User: The target is the bacterial crossover junction endodeoxyribonuclease RuvC.

Target sequence: MVILGIDPGFSVTGYSILKKQSGLTAGLKNKNQITLLDHGFLKMSAAQSLSVKVGIFHDLFTEKIKLHGVTVISLETPFLGKNAQTFLKLGYLRGILYLLAQQHGLAICEFAPREVKQNVTGYGAATKEQVAQVLSMLFPQIPKPLKEDVTDAIAISLCGLWQSERKHL

Starting minibinder sequence: GLSREERLKEARRELFVLMYERFREEGEAAVVARIFFGGDPEEELEKLPFDPETLEELEEFFEKYPDVIEDDPTLRAARRRFRRALQ

Predicted starting complex, target first:
Amino acid sequence: MVILGIDPGFSVTGYSILKKQSGLTAGLKNKNQITLLDHGFLKMSAAQSLSVKVGIFHDLFTEKIKLHGVTVISLETPFLGKNAQTFLKLGYLRGILYLLAQQHGLAICEFAPREVKQNVTGYGAATKEQVAQVLSMLFPQIPKPLKEDVTDAIAISLCGLWQSERKHL
Amino acid sequence: GLSREERLKEARRELFVLMYERFREEGEAAVVARIFFGGDPEEELEKLPFDPETLEELEEFFEKYPDVIEDDPTLRAARRRFRRALQ
């Protein structure tokens, strides 16, 4: 299975792509492995119109889904903070991801921030540094120091991976 | 080749990945995290159920890294737990 984890944002969207190979392909002594296939961010200028940003966002993730053979999209549930306009605008990006999931036959997983920390570290009140420690051990190829956008996206991807694995059992 | 310090880091990472992927039942992720970060590895390792497949993977791990096990309290504790599970 291949998980696309996304932390949507109109200024910066973090993303990561994880693959877990089944023991069936190992057949022998090889073990299941979690591989980080891709990670990055999409930066969009405040000067760009909403329709342009939505188009850029859609086109990037369509390309990533096809390139890596994504089977699951994993998202963090946004908080309704003090800025309702920001919260509503994030709904546009989330709506695009739901459309892409329908179009490509993908599953969607959503997690509260506490659930992400719980899944990654086993501790819902984990600090950002405790999450980063786990991710650094799992994925030593990530440049250090870890950027929060990368850390967040990878953590979200792990949550989707583990939830998808449990549903298949 | 790798220095002894680099092999130790590799061994710690490989053991962490093995355990993190193996122990996914409720509460086990926290136990694995505490084994490697801030907990007492001797105490925490006793909380995990080592089945035959886990023992096979651990045997391969200890055969791969015999040179650095004594350098680290976590690796020593894991080897002791492994040996007890074989009895």

All structures, and all verdicts on whether binding improves, worsens or holds, are computed rather than measured.

In the first round, would Arg12Glu in the binder tighten or loosen the grip on the target?

Advisor: Neither, the predictions suggest. Arg12, on the binder's first helix, only grazes target Met137, whereas glutamate rests against it. The binder's Ala30 also gains contact with target Tyr123, and its Arg34 forms a hydrogen bond to that tyrosine. These additions bring no evident benefit, so the starting design remains the template, the best design so far, on which the next round builds.

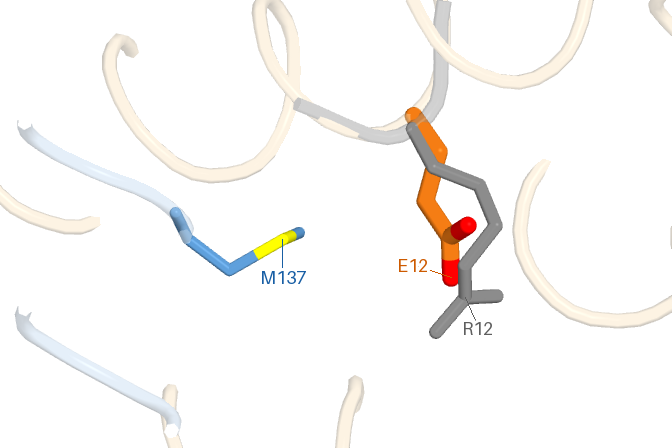
Arg12Glu beside target Met137, with the old side chain in gray, the new one in orange and the target in blue. Only one of the repeated predictions is pictured each time, with dashes for its possible hydrogen bonds; the text follows the consensus of the predictions, so the two can differ.

User: What does Ala33His+Glu57Asp+Ala78Ile do to affinity for the target?

Advisor: It raises the predicted affinity. Ala33, on the second helix, hardly reaches target Thr121. The larger, polar histidine lies against target Gln130 and hydrogen-bonds to Gln133. Positions 57 and 78, on the fourth and fifth helices, have no lasting target contact before or after. Meanwhile, target Leu138 loses its backbone hydrogen bond with binder Arg13 and its packing with binder Phe16. His33 is a plausible source of the gain, but it is not tested alone. All three substitutions enter the template.

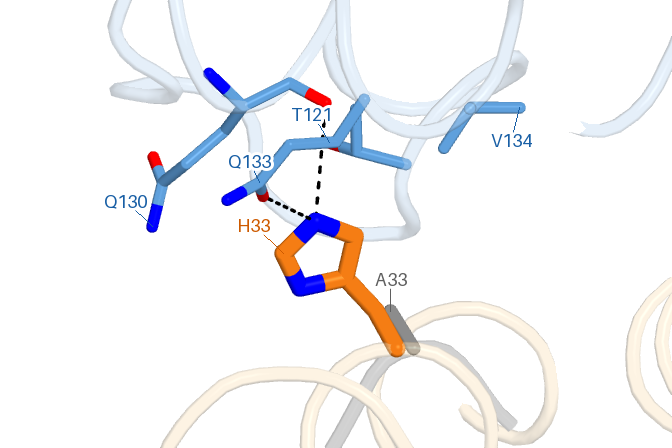
Ala33His with target Thr121, Gln130, Gln133 and Val134.

User: Is the Thr54Val variant a weaker or stronger partner for the target?

Advisor: Apparently neither, as modelled. Valine swaps a hydroxyl for a methyl group on the fourth helix, where neither side chain engages the target. The template keeps Thr54.

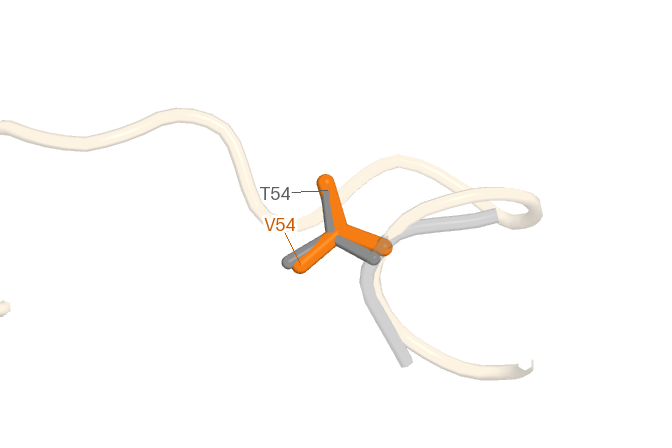
Thr54Val, with no target residue near enough to draw.

User: Would Glu21His tighten or loosen the grip?

Advisor: Likely neither, by the computation. Glu21, on the first helix, sits against target Ile34 and Trp162. Histidine keeps that packing and extends it to target Asn32, but binder Arg22 now lies near the similarly positive target Lys31. Those effects may offset each other, and the template is unchanged.

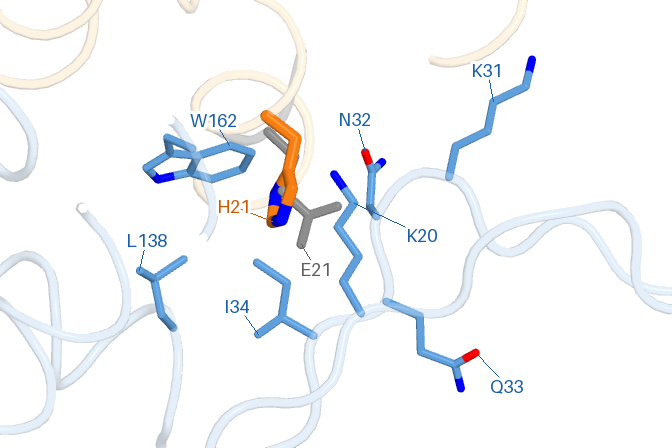
Glu21His among target residues including Lys31, Asn32, Ile34 and Trp162.

User: How does Arg24Gln+His33Leu+Phe37Asn affect affinity?

Advisor: It sharply reduces the predicted affinity. On the first helix, Gln24 still touches target Trp162 but lacks arginine's hydrogen bond to the backbone of target Asn119. Leu33 meets target Val134, giving up histidine's packing with Gln130 and hydrogen bond to Gln133.

In a binder loop, Phe37 covers target Gln133 and Met137, while the smaller asparagine only hydrogen-bonds to Gln133. Binder Phe16 also loses target Val134. Lost nonpolar packing and rearranged hydrogen bonds could both matter, though the blame cannot be divided. The template stays as it is.

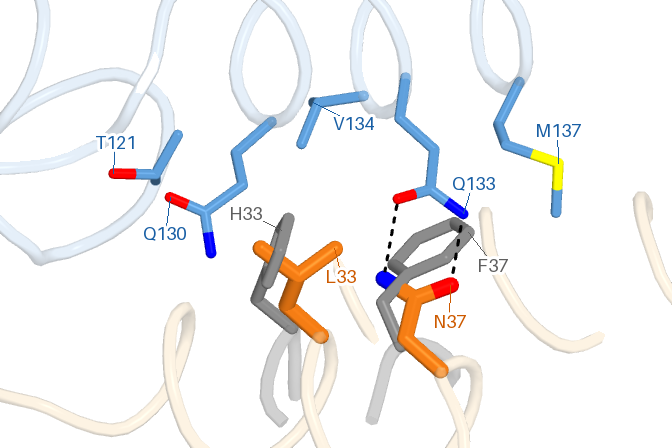
His33Leu+Phe37Asn with target Thr121, Gln130, Gln133, Val134 and Met137.

User: Is the Arg24Lys+Ala30Ser+Glu56Gln variant a weaker or stronger partner?

Advisor: Much weaker, it appears from the predictions. Lys24 preserves the positive charge and the contact with target Trp162, but not the hydrogen bond to Asn119. On the second helix, Ser30 keeps alanine's contact with target Gly122 and adds Tyr123. On the fourth, neutral Gln56 forfeits glutamate's salt bridge with target Lys29. The missing polar interactions may be responsible, although a cost from serine cannot be excluded. None of these is kept.

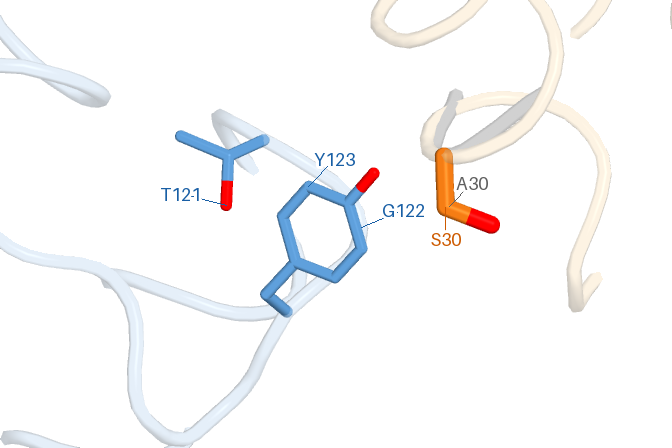
Ala30Ser with target Thr121, Gly122 and Tyr123.

User: Would Phe37Arg+Glu56Lys+Asp57Pro tighten or loosen the grip?

Advisor: Loosen it greatly, according to the model. No reliable bound arrangement emerges, so the new contacts are unknown. Chemistry suggests several possible causes: arginine brings charge to where Phe37 meets target Met137, Lys56 could repel target Lys29, and proline could distort the fourth helix. The template is retained.

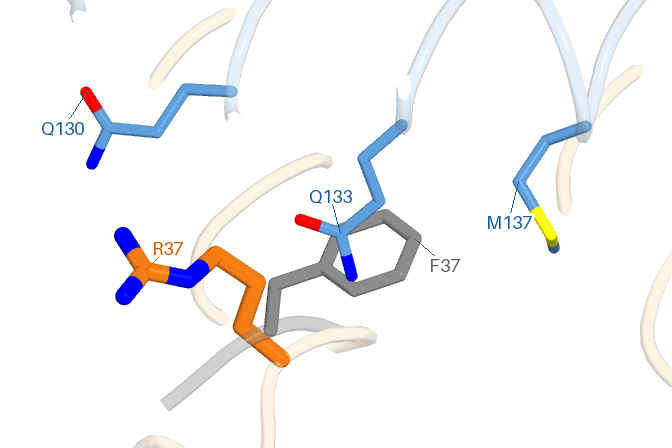
Phe37Arg with target Gln130, Gln133 and Met137.

User: What does Phe16Tyr+Phe37Tyr+Glu60Leu do to affinity?

Advisor: It reduces the computed affinity. Phe16, on the first helix, lies across target Val134 and Met137, but tyrosine retains only Met137, perhaps because its hydroxyl suits that nonpolar patch poorly. Tyr37 keeps phenylalanine's partners. Leu60, on the fourth helix, loses glutamate's faint contact with target Lys29 and Lys31. Elsewhere, binder Ala29 settles against target Thr121, and binder His33 shifts its packing from target Gln130 to Gln133. No single cause is isolated, and the variant is set aside.

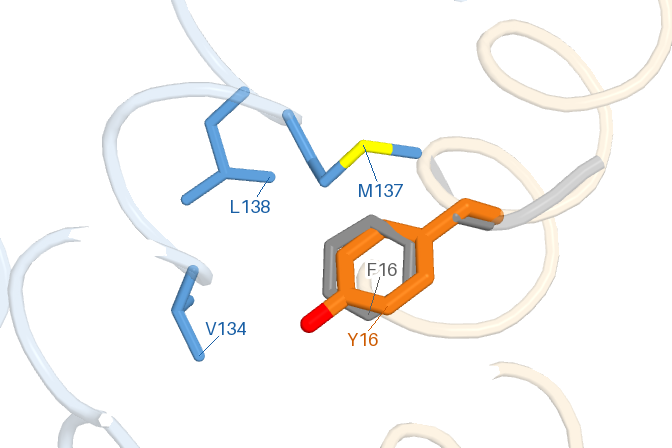
Phe16Tyr with target Val134, Met137 and Leu138.

User: Does Glu59Arg make a weaker or stronger partner?

Advisor: Neither, as far as the predictions show. This fourth-helix position has no persistent target contact with either charge, which probably explains why the reversal is tolerated. The template keeps Glu59.

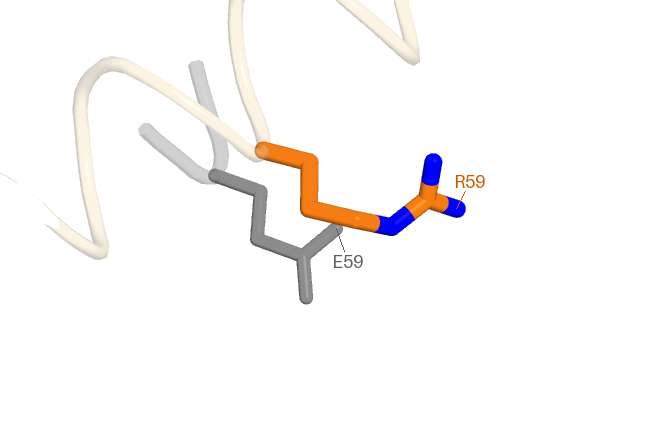
Glu59Arg, with no target residue within drawing range.

User: Would Glu21His+Ala29Leu+Thr54Val tighten or loosen the grip?

Advisor: It is predicted to tighten it. His21 keeps the contacts with target Ile34 and Trp162 and adds Asn32, this time with a hydrogen bond to its backbone. On the second helix, Ala29 merely brushes target Thr121 and Gly122, while the longer leucine packs against them. Position 54 still makes no stable contact.

Glu21His and Thr54Val each change little alone, which points to Leu29, perhaps by filling space that alanine leaves open. It may still depend on its companions, and all three join the template.

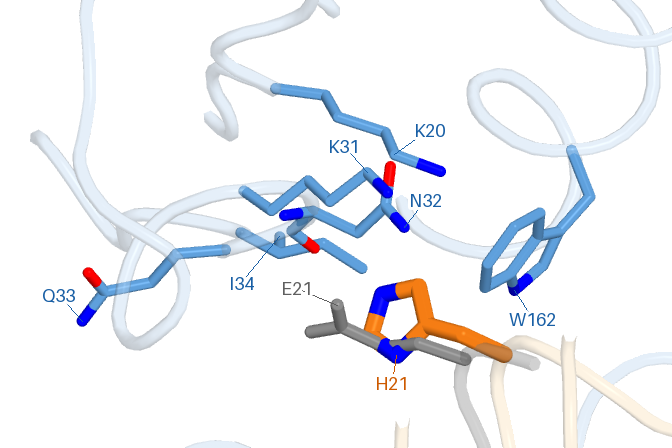
Glu21His with target Lys20, Lys31, Asn32, Gln33, Ile34 and Trp162.

User: What happens to affinity with Glu10Lys+Phe16Tyr+Arg24Leu?

Advisor: It is expected to fall. Position 10, on the first helix, does not engage the target in either form. Tyr16 again loses target Val134, and Leu24 touches target Trp162 but has no side-chain donor for the Asn119 backbone. Binder Leu29 and His33 lose contact with target Gly122 and Tyr123, respectively, although binder Glu60 gains a salt bridge with target Lys29. Positions 16 and 24 are the likelier causes, given the earlier rounds. The template stands.

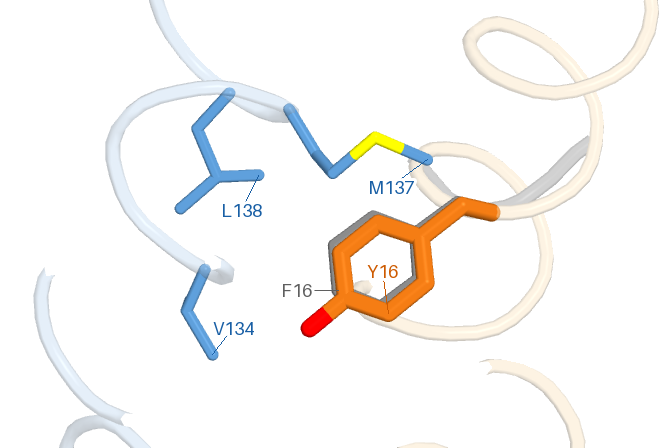
Phe16Tyr alongside target Val134, Met137 and Leu138.

User: Is the Glu26Gln variant a weaker or stronger partner?

Advisor: Stronger, the modelling indicates. Neither residue at this first-helix position makes sustained contact with the target. However, binder Arg24 trades its hydrogen bond to target Asn119 for a salt bridge with target Glu165. Binder His21 also loses target Trp162, and binder Leu29 loses target Gly122.

Removing a nearby negative charge might favor arginine's new pairing, but the contacts do not clearly explain the gain. They do suggest that the Asn119 bond is replaceable. Gln26 goes into the template.

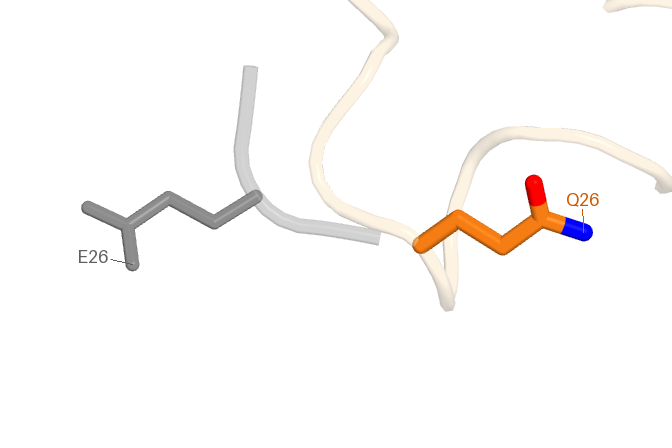
Glu26Gln, with the old binder overlaid on the new pose and no target residue close enough to show.

User: Would Glu28Gln+Asp51Ser+Pro73Glu tighten or loosen the grip?

Advisor: Probably neither, in the model. These positions lie on the second helix, a loop and the fifth helix, respectively, and none holds a target contact before or after. Binder Tyr20 loses its packing against target Val120 without an evident net cost. The template does not change.

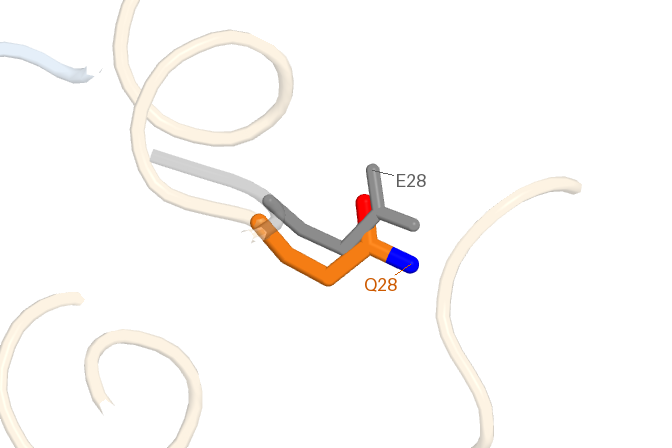
Glu28Gln, with no target residue near enough to appear.

User: What does Glu42Asp+Asp51Ser+Pro66Gly do to affinity?

Advisor: It leaves the predicted affinity about the same. Position 42 is on the third helix and the others are in loops. Neither the old nor the new residues settle against the target, which may be why smaller side chains make little difference. These substitutions are not carried forward.

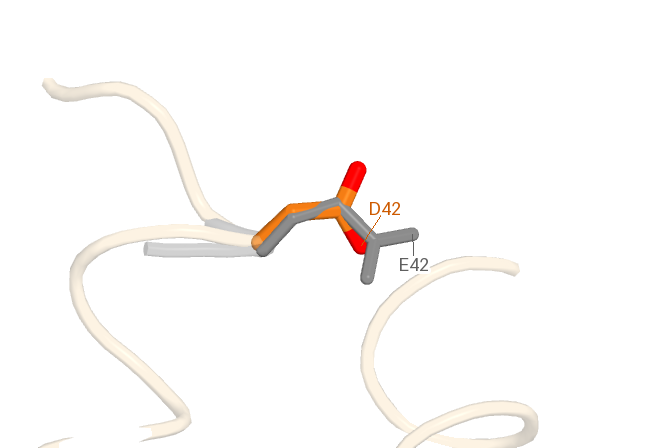
Glu42Asp, with no target residue close enough to draw.

User: Is the Arg22Lys variant a weaker or stronger partner?

Advisor: Apparently neither, by prediction. Arg22, on the first helix, sits near the like charge of target Lys31. Lysine is also positive but has no regular target contact. Ending that close approach brings no clear gain, suggesting that it costs little. The template keeps Arg22.

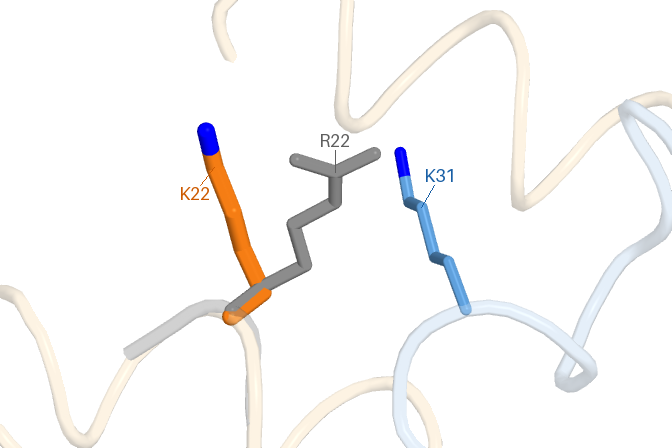
Arg22Lys with target Lys31.

User: Which design is best overall?

Advisor: The template that carries Glu21His+Glu26Gln+Ala29Leu+Ala33His+Thr54Val+Glu57Asp+Ala78Ile. It is predicted to bind far better than the starting design, and its interface is modelled with confidence.

Final sequence: GLSREERLKEARRELFVLMYHRFREQGELAVVHRIFFGGDPEEELEKLPFDPEVLEDLEEFFEKYPDVIEDDPTLRAIRRRFRRALQ

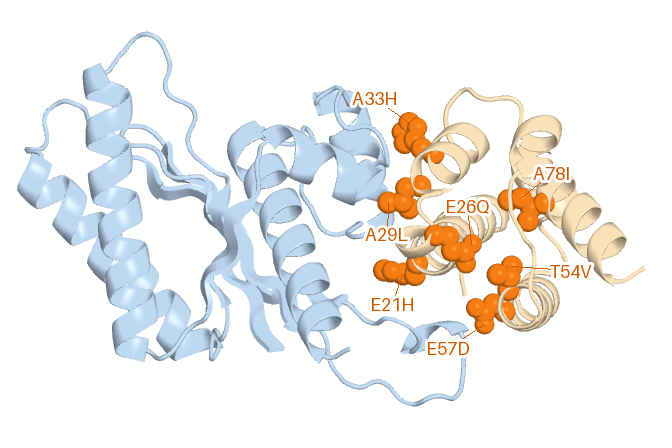
The whole final complex, with the target in pale blue, the binder in pale orange and side chains that differ from the start as orange spheres.

User: What does this target want from a binder?

Advisor: The predictions favor nonpolar cover for target Val134, Met137 and Leu138, supplied by binder Phe16, Val17, Tyr20 and Phe37. Binder Tyr20 also packs against target Trp162 and hydrogen-bonds to the backbone of target Val120, while binder Arg13 bonds to the backbone of target Met137. Positions 13, 17 and 20 are never varied, so their importance rests on the modelled structure alone.

Around that patch, the favored binder has histidine at 33 to meet target Gln130 and Gln133, leucine at 29 against target Thr121, and a small alanine at 30 beside target Gly122. Arginine at 24 offers both packing with target Trp162 and a charge to pair with Glu165. Neutral glutamine is preferred to glutamate at 26, the only gain traced to a lone substitution. Histidine at 21 reaches target Asn32 but offers no clear gain by itself.

The predictions argue against replacing binder Arg24 or Phe37, putting tyrosine at 16, or removing the negative charge at 56, although each warning comes from combined substitutions. Proline within the fourth helix is also suspect. Most other changes at positions without target contacts leave predicted binding about where it is.